The target is an acyl-CoA thioester hydrolase from Xanthomonadales, possibly one domain of it.

Target sequence: MSAIDEGIGAVALPLLARVPMAVRWGDLDAFNHVNNAAFLVYAQEARLAWLAGVEGAWFDETMMPVVAAAQVNYRRQLAWPARIAVELATKRMGNSSVTIAHRIVDEHDATVVYADGEVVMVWIDPASGRSVPLPPAIRAACQSSLESGATTSK

Starting minibinder sequence: KSLKEKLEELEELFDDPEDRELFREFFESFEDVFEDVLEFFSDSDSGSGGDDYYQYSYFFEIFFDMLRVFLRENLFMPDEDIEEFMEKFEEILQ

Structure prediction before any mutation:
């Protein structure tokens, strides 16, 4: 398979998750194209599905995740009806943050890429307002994917 | 002004040395996050054709929200004093 775009346009790291989902009619603009904002929602839903499967606590009253930055590249228009999959991978891991890359592809043909991008997630202690180190469960989940690439120093 | 110079100026908003120390710890906890966000934008050049991309930083929104939490929950500042403080804080940060 010449999936060079997958190797070039996506980080060649083990996946954190692959989350299939259906485009909803309410996601569309007036021209039967998925609204650009909906791609952010698909990525968010995939991250939540991944987090729900993490072994151990990834949030509590002392540590809650928030998104500090986001980027999305719109590659191909997506219409309703369709089934897609969101593929997640760790791009880099900091002390209190992690950068999660995503690709939004056709559920049955990953060479059809609708969007790809990244977010920076940070963990915050809501009682103090301070950022806090990544929960151990999150660090463990992301570590194996990241070990095949260079750790970014600050 | 450098970030260090702004921190020194911001610390002067607090009279109590214990409050200054707590604020310094609060502020420094976000230095790593800020650096990660900066690197994200440096490394995330997509090279997308046309203007078919979206890129946004939520850092300052988060930082100011968390600063309000810090003032209220850790320094026990009344709500009306928090808003006055935030005005002074934002003025210095500009």
């Amino acid at each position: 398979m010449s999936a060079i775009d997958e190797g070039i346009g996506a980080v060649a790291l083990p996946l954190l998750a692959r989350v299939p989902m259906a485009v909803r009619w309410g996601d569309l603009d007036a021209f039967n194209h998925v609204n650009n904002a909906a791609f952010l929602v698909y990525a968010q839903e995939a991250r939540l599905a991944w987090l729900a499967g993490v072994e151990g606590a990834w949030f509590d009253e002392t540590m809650m995740p928030v998104v500090a930055a986001a980027q999305v590249n719109y590659r191909r228009q997506l219409a309703w009806p369709a089934r897609i999959a969101v593929e997640l991978a760790t791009k880099r891991m900091g002390n209190s943050s992690v950068t999660i890359a995503h690709r939004i592809v056709d559920e049955h043909d990953a060479t059809v890429v609708y969007a790809d991008g990244e977010v920076v997630m940070v963990w915050i202690d809501p009682a103090s307002g301070r950022s806090v180190p990544l929960p151990p469960a999150i660090r463990a989940a992301c570590q194996s994917s990241l070990e095949s690439g260079a750790t970014t120093s600050k | 002004k450098s970030l260090k110079e702004k921190l020194e100026e911001l610390e002067e908003l607090f009279d109590d040395p214990e409050d200054r120390e707590l604020f310094r710890e609060f502020f420094e906890s976000f230095e790593d996050v800020f650096e990660d966000v900066l690197e994200f934008f440096s490394d995330s050049d997509s090279g997308s054709g046309g203007d078919d991309y979206y890129q946004y930083s939520y850092f300052f929104e988060i930082f100011f929200d968390m600063l309000r939490v810090f003032l209220r929950e850790n320094l026990f500042m009344p709500d009306e004093d928090i808003e006055e403080f935030m005005e002074k804080f934002e003025e210095i940060l500009q």

All structures and changes in binding described here are computed predictions, not measurements.

Round 1 makes the binder mutations F40V and M66N. F40, in helix 2, lies against the target's A69, A70, Q71, T99, E118 and V120, while M66, in helix 3, rests on the target's I124 and G129. This mutant should bind far less avidly than the starting design, which is kept. No reliable complex emerges. Both changes shrink a hydrophobic side chain and may leave gaps, but their effects cannot be separated.

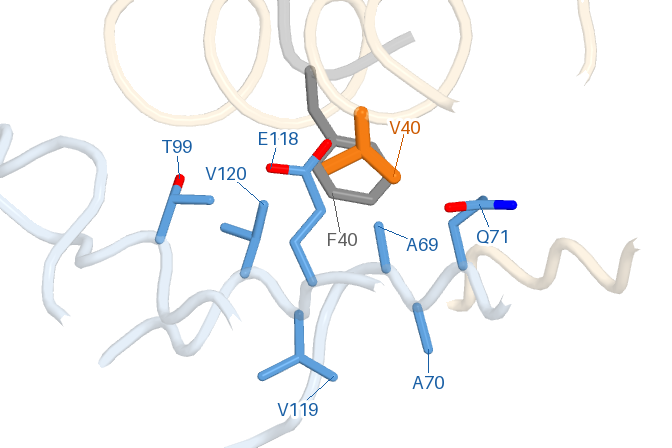
F40V by target A69, A70, Q71, E118 and V120, with the old side chain gray, the new one orange and target residues blue. Dashes in these pictures mark polar contacts in a single prediction; the text goes by what most predictions agree on, which may be fewer bonds.

Round 2 makes V69P in helix 3, where the valine touches target G129. The binder with V69P is predicted to underperform the starting design by a wide margin and is dropped. Its placement on the target is uncertain. Proline lacks a backbone NH, so it probably distorts the helix facing this target loop.

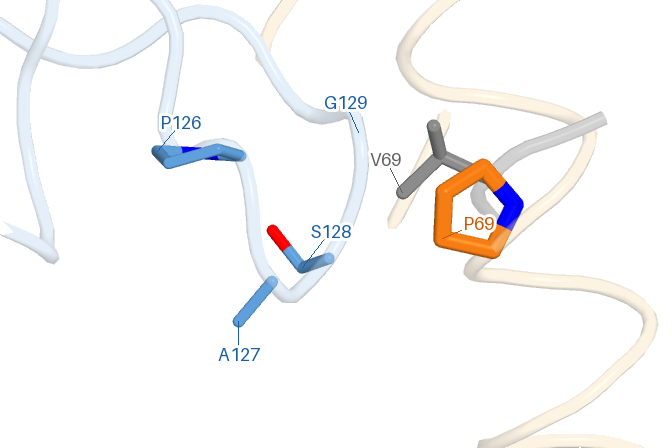
V69P, laid onto the earlier design's pose, near target P126, A127, S128 and G129.

Round 3 combines S29I, E39D and M66T. Binder S29 hydrogen-bonds with target S131, E39 forms a salt bridge with target R92, and M66 covers target I124 and G129. Against the starting design, the variant is expected to bind much more weakly, so it is discarded. The model gives no dependable arrangement. Losing the serine hydroxyl, shortening the acid or replacing methionine with a small, branched residue could each contribute.

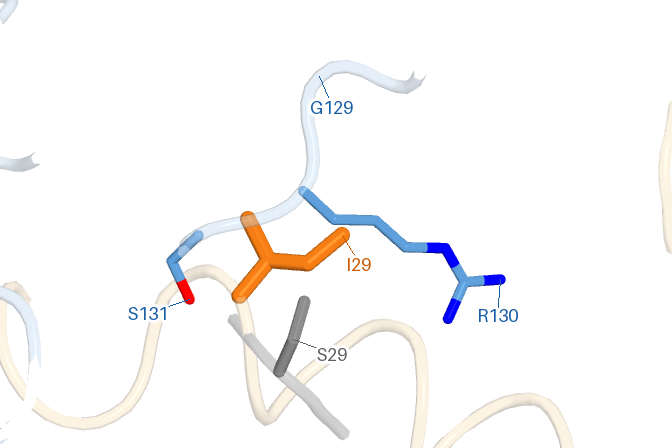
S29I beside target G129, R130 and S131.

Round 4 makes S44N in the loop after helix 2, where serine only grazes target Q71 and E118. The mutant should bind more avidly than the starting design and becomes the best design so far. N44 rests against Q71 and hydrogen-bonds to E118. The longer amide side chain apparently reaches polar partners that serine could not engage.

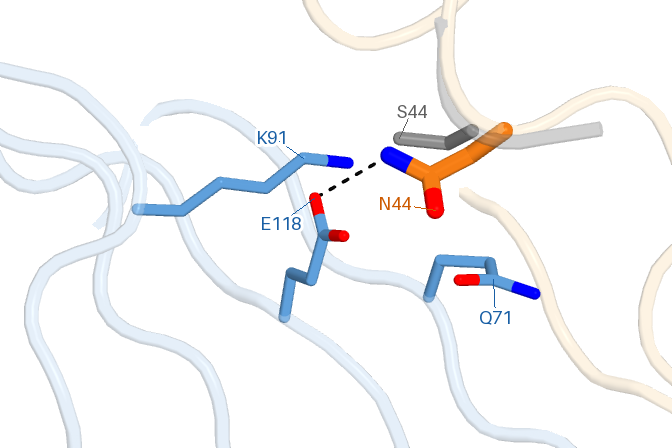
S44N with target Q71, K91 and E118.

Round 5 makes N74D in helix 3. The asparagine hydrogen-bonds to the backbone of target A127 and leans on S128. The binder with N74D is predicted to fall far short of the best design so far, so N74 stays. No trustworthy binding mode is found. Aspartate cannot donate a hydrogen bond, and its short side chain may hold a negative charge against the loop's backbone oxygen.

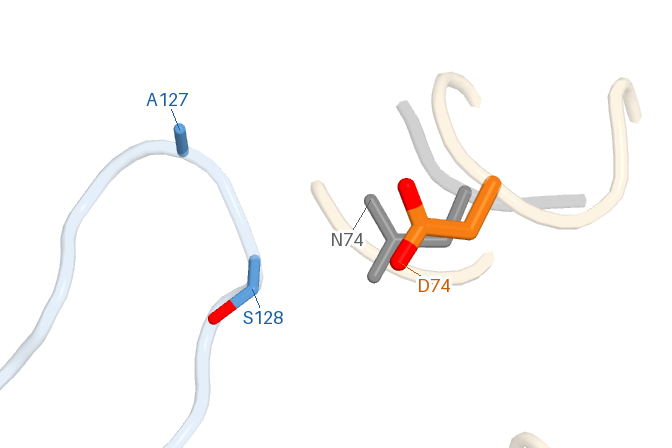
N74D, laid onto the earlier design's pose, next to target A127 and S128.

Round 6 pairs E39R with N74E. Binder E39 lies against target R92 in a salt bridge, and N74 contacts target A127 and S128. Compared with the best design so far, the variant is expected to bind tighter, and both mutations join S44N. E74 gives up the A127 hydrogen bond but stays on S128 and forms a salt bridge with target R130, which aspartate may have been too short to reach. R39 still touches R92, now with like charges close together. Elsewhere, binder V69 gains target S128 and F40 loses target T99. The new salt bridge is a plausible source of the gain, though neither mutation is tested alone.

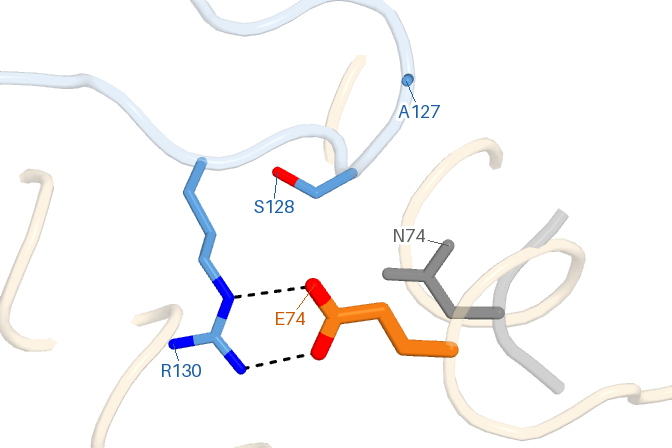
N74E with target A127, S128 and R130.

Round 7 makes F41Y and M66N. F41, in helix 2, sits on target A69, and M66 on target I124 and G129. This mutant should bind far less avidly than the best design so far and is set aside. Y41 has no consistent target contact. N66 keeps G129 and hydrogen-bonds to the S128 backbone, but leaves I124. Binder E25, F26 and S29 also lose interactions with the target's G129 to S131 stretch. The new hydrogen bond seems poor compensation for the lost packing.

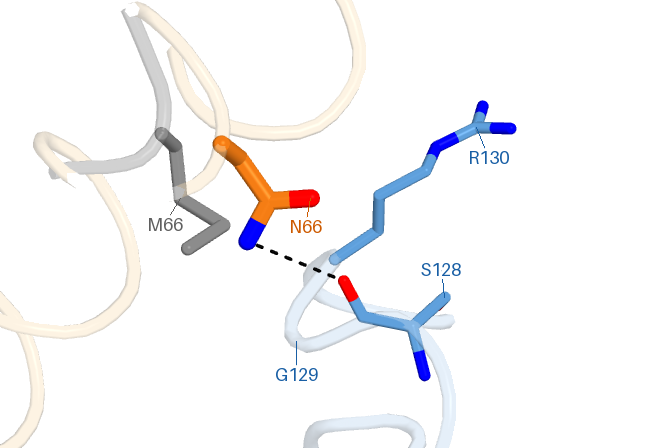
M66N near target S128, G129 and R130, with the old binder laid onto the new pose.

Round 8 makes L7M and F40M. L7, in helix 1, has no lasting contact with the target, while F40 spans target A69 to Q71 and E118 to V120. The binder with both mutations is predicted to roughly match the best design so far, which is retained. M7 also stays off the interface. M40 keeps the patch except for V119, and binder V37 now meets target A68 and A69. A long, flexible hydrophobic chain appears able to stand in for the ring.

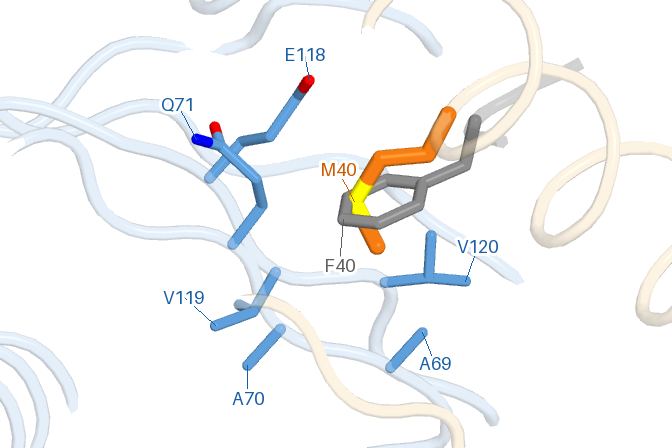
F40M against target A69 to Q71 and E118 to V120.

Round 9 combines F41Y, S57Q and M66N. Binder S57, in the strand, just brushes target A68 and A69; F41 touches A69, and M66 touches I124 and G129. Next to the best design so far, the variant is expected to bind much more weakly and is not kept. It cannot be placed reliably on the target. S57Q evidently fails to rescue the pair from round 7, and its own effect is unknown.

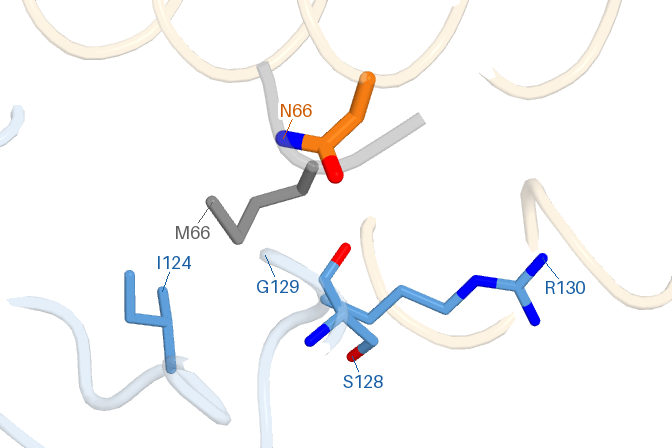
M66N with target I124, S128, G129 and R130.

Round 10 makes F41Y alone, changing the ring that rests on target A69. The mutant should bind less avidly than the best design so far, so F41 stays. Y41 still touches A69, and the contacts do not explain the decline; the hydroxyl may be awkward in a nonpolar spot. The loss is smaller than in round 7, suggesting that M66N added to the damage there.

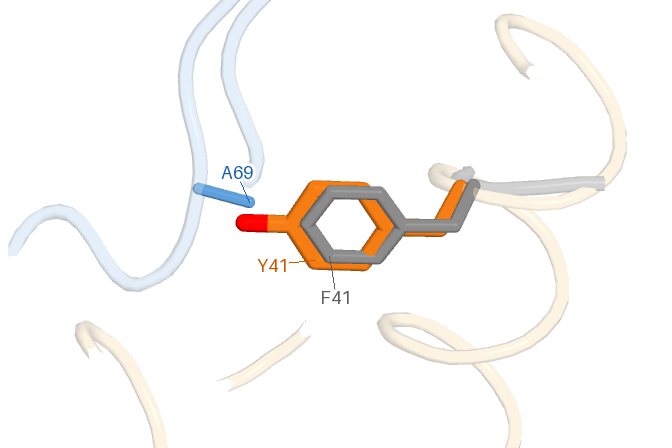
F41Y beside target A69.

Round 11 makes V33I, F40N and F70H. Binder V33 sits on target V122, F40 spans A69 to Q71 and E118 to V120, and F70 skims S128 and R130. The binder with these changes is predicted to underperform the best design so far by a large margin and is dropped. I33 and H70 keep their predecessors' contacts. N40 hydrogen-bonds to E118 but otherwise touches only A69. Binder V37 gains target A68 and A69, and L22 gains a backbone hydrogen bond to R130, while F30 loses S131. Uncovering the largely nonpolar patch under position 40 is the likeliest cause, though it is not isolated.

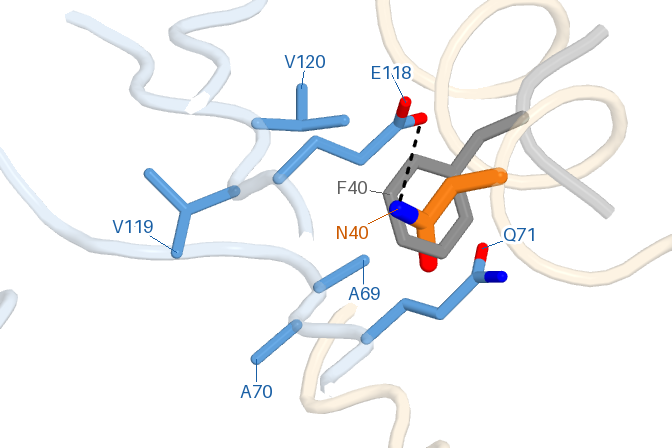
F40N by target A69 to Q71 and E118 to V120.

Round 12 pairs F40M with F41Y, altering neighboring rings that share target A69, with F40 extending to V120. Against the best design so far, the variant is expected to bind more weakly and is discarded. M40 loses V119 and V120, and Y41 makes no steady contact, although binder V37 picks up A69. Rounds 8 and 10 point to the tyrosine as the probable liability.

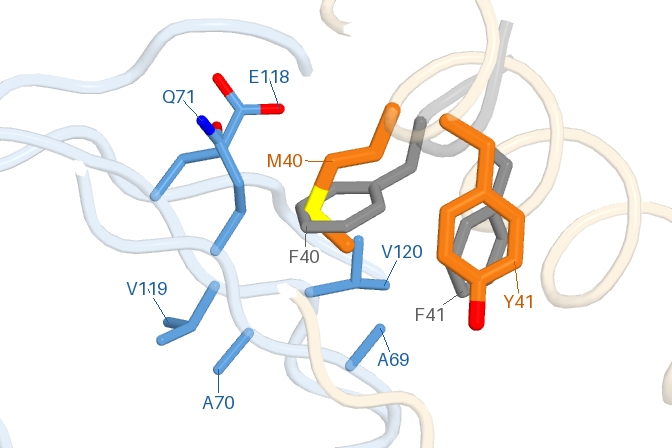
F40M and F41Y with target A69 to Q71 and E118 to V120.

Round 13 makes L22M and E25N in helix 2. L22 hardly reaches target R130, whereas E25 forms a salt bridge with it. The mutant should bind about as well as the best design so far and is not adopted. Both new residues only graze R130. The E25 salt bridge thus seems dispensable, perhaps because binder E74 also pairs with that arginine.

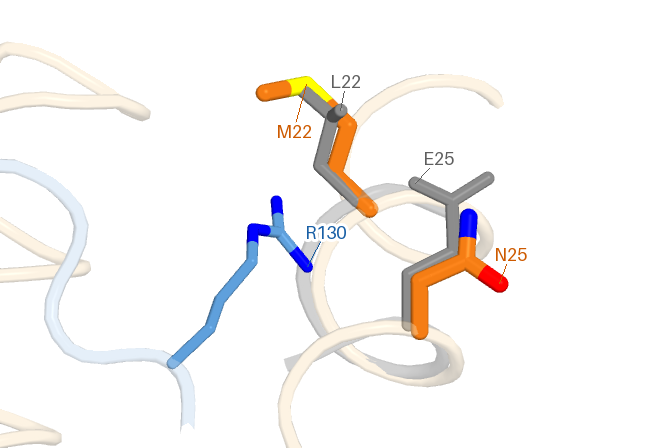
E25N and L22M near target R130.

Round 14 combines F40M, V69I and E73N. Binder F40 covers its patch from target A69 to V120, V69 touches S128 and G129, and E73 barely meets A127. The binder with these mutations is predicted to outbind the best design so far, and all are carried forward. M40 keeps the patch apart from Q71, and binder V37 gains A69 and V120. I69 holds the same partners with a larger side chain. N73 hydrogen-bonds to the A127 backbone, an interaction N74 once supplied. Since F40M looked neutral in round 8, the helix 3 changes may matter more, but none is isolated.

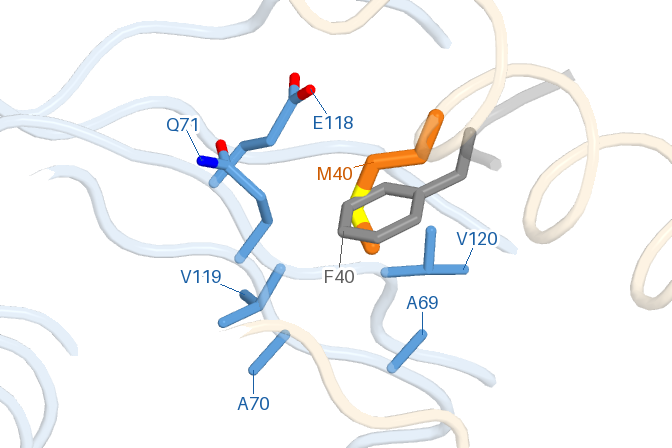
F40M with target A69, A70, Q71, E118, V119 and V120.

Round 15 makes F41Y on this updated binder, where F41 still rests on target A69. Compared with the best design so far, the variant is expected to bind more weakly, so phenylalanine remains. Y41 keeps A69, and binder D32 gains hydrogen bonds to target N95 and S96. However, binder Y54 loses target L40 and Y74, and Q55 loses Q71. The hydroxyl may shift the binder enough to loosen the packing along its strand.

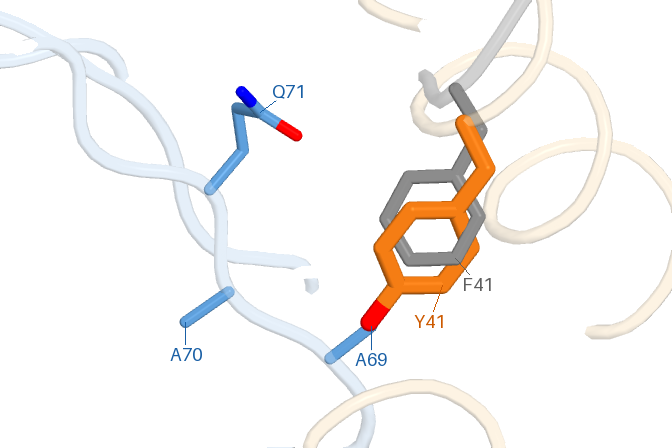
F41Y near target A69, A70 and Q71.

The overall best is the round 14 design, carrying E39R, F40M, S44N, V69I, E73N and N74E. It has a confidently modelled interface and is predicted to bind far better than the start.

Final sequence: KSLKEKLEELEELFDDPEDRELFREFFESFEDVFEDVLRMFSDNDSGSGGDDYYQYSYFFEIFFDMLRIFLRNELFMPDEDIEEFMEKFEEILQ

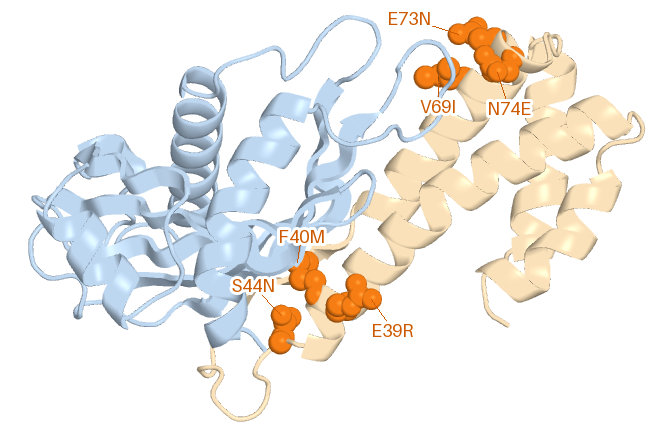
The whole final complex, with the target pale blue, the binder pale orange and side chains that differ from the start as orange spheres.

The predictions favor a binder that pairs with the target's strand and covers the nonpolar surface beside it. Binder D52, Y54, Y56, Y58 and F59 make backbone hydrogen bonds along target A68 to Y74, while F26, F30, V33, V37 and I62 add hydrophobic packing; most of these go untested. Position 40 favors phenylalanine or methionine over target A69, A70 and V120, and position 41 favors phenylalanine. Asparagine suits position 44, beside target Q71, although its hydrogen bond to E118 does not persist in the final model.

Along the target's I124 to S131 segment, the predictions favor methionine at binder position 66, valine or isoleucine at 69, a hydrogen-bond donor for the A127 backbone, and a glutamate at 74 that reaches R130. S29 holds S131 in both the starting and final models, while the salt bridges from E25 and E39 appear expendable. The predictions disfavor tyrosine at 41, proline at 69 and aspartate at 74. Small or polar residues at 40 and 66 also look best avoided, though they appear only alongside other mutations.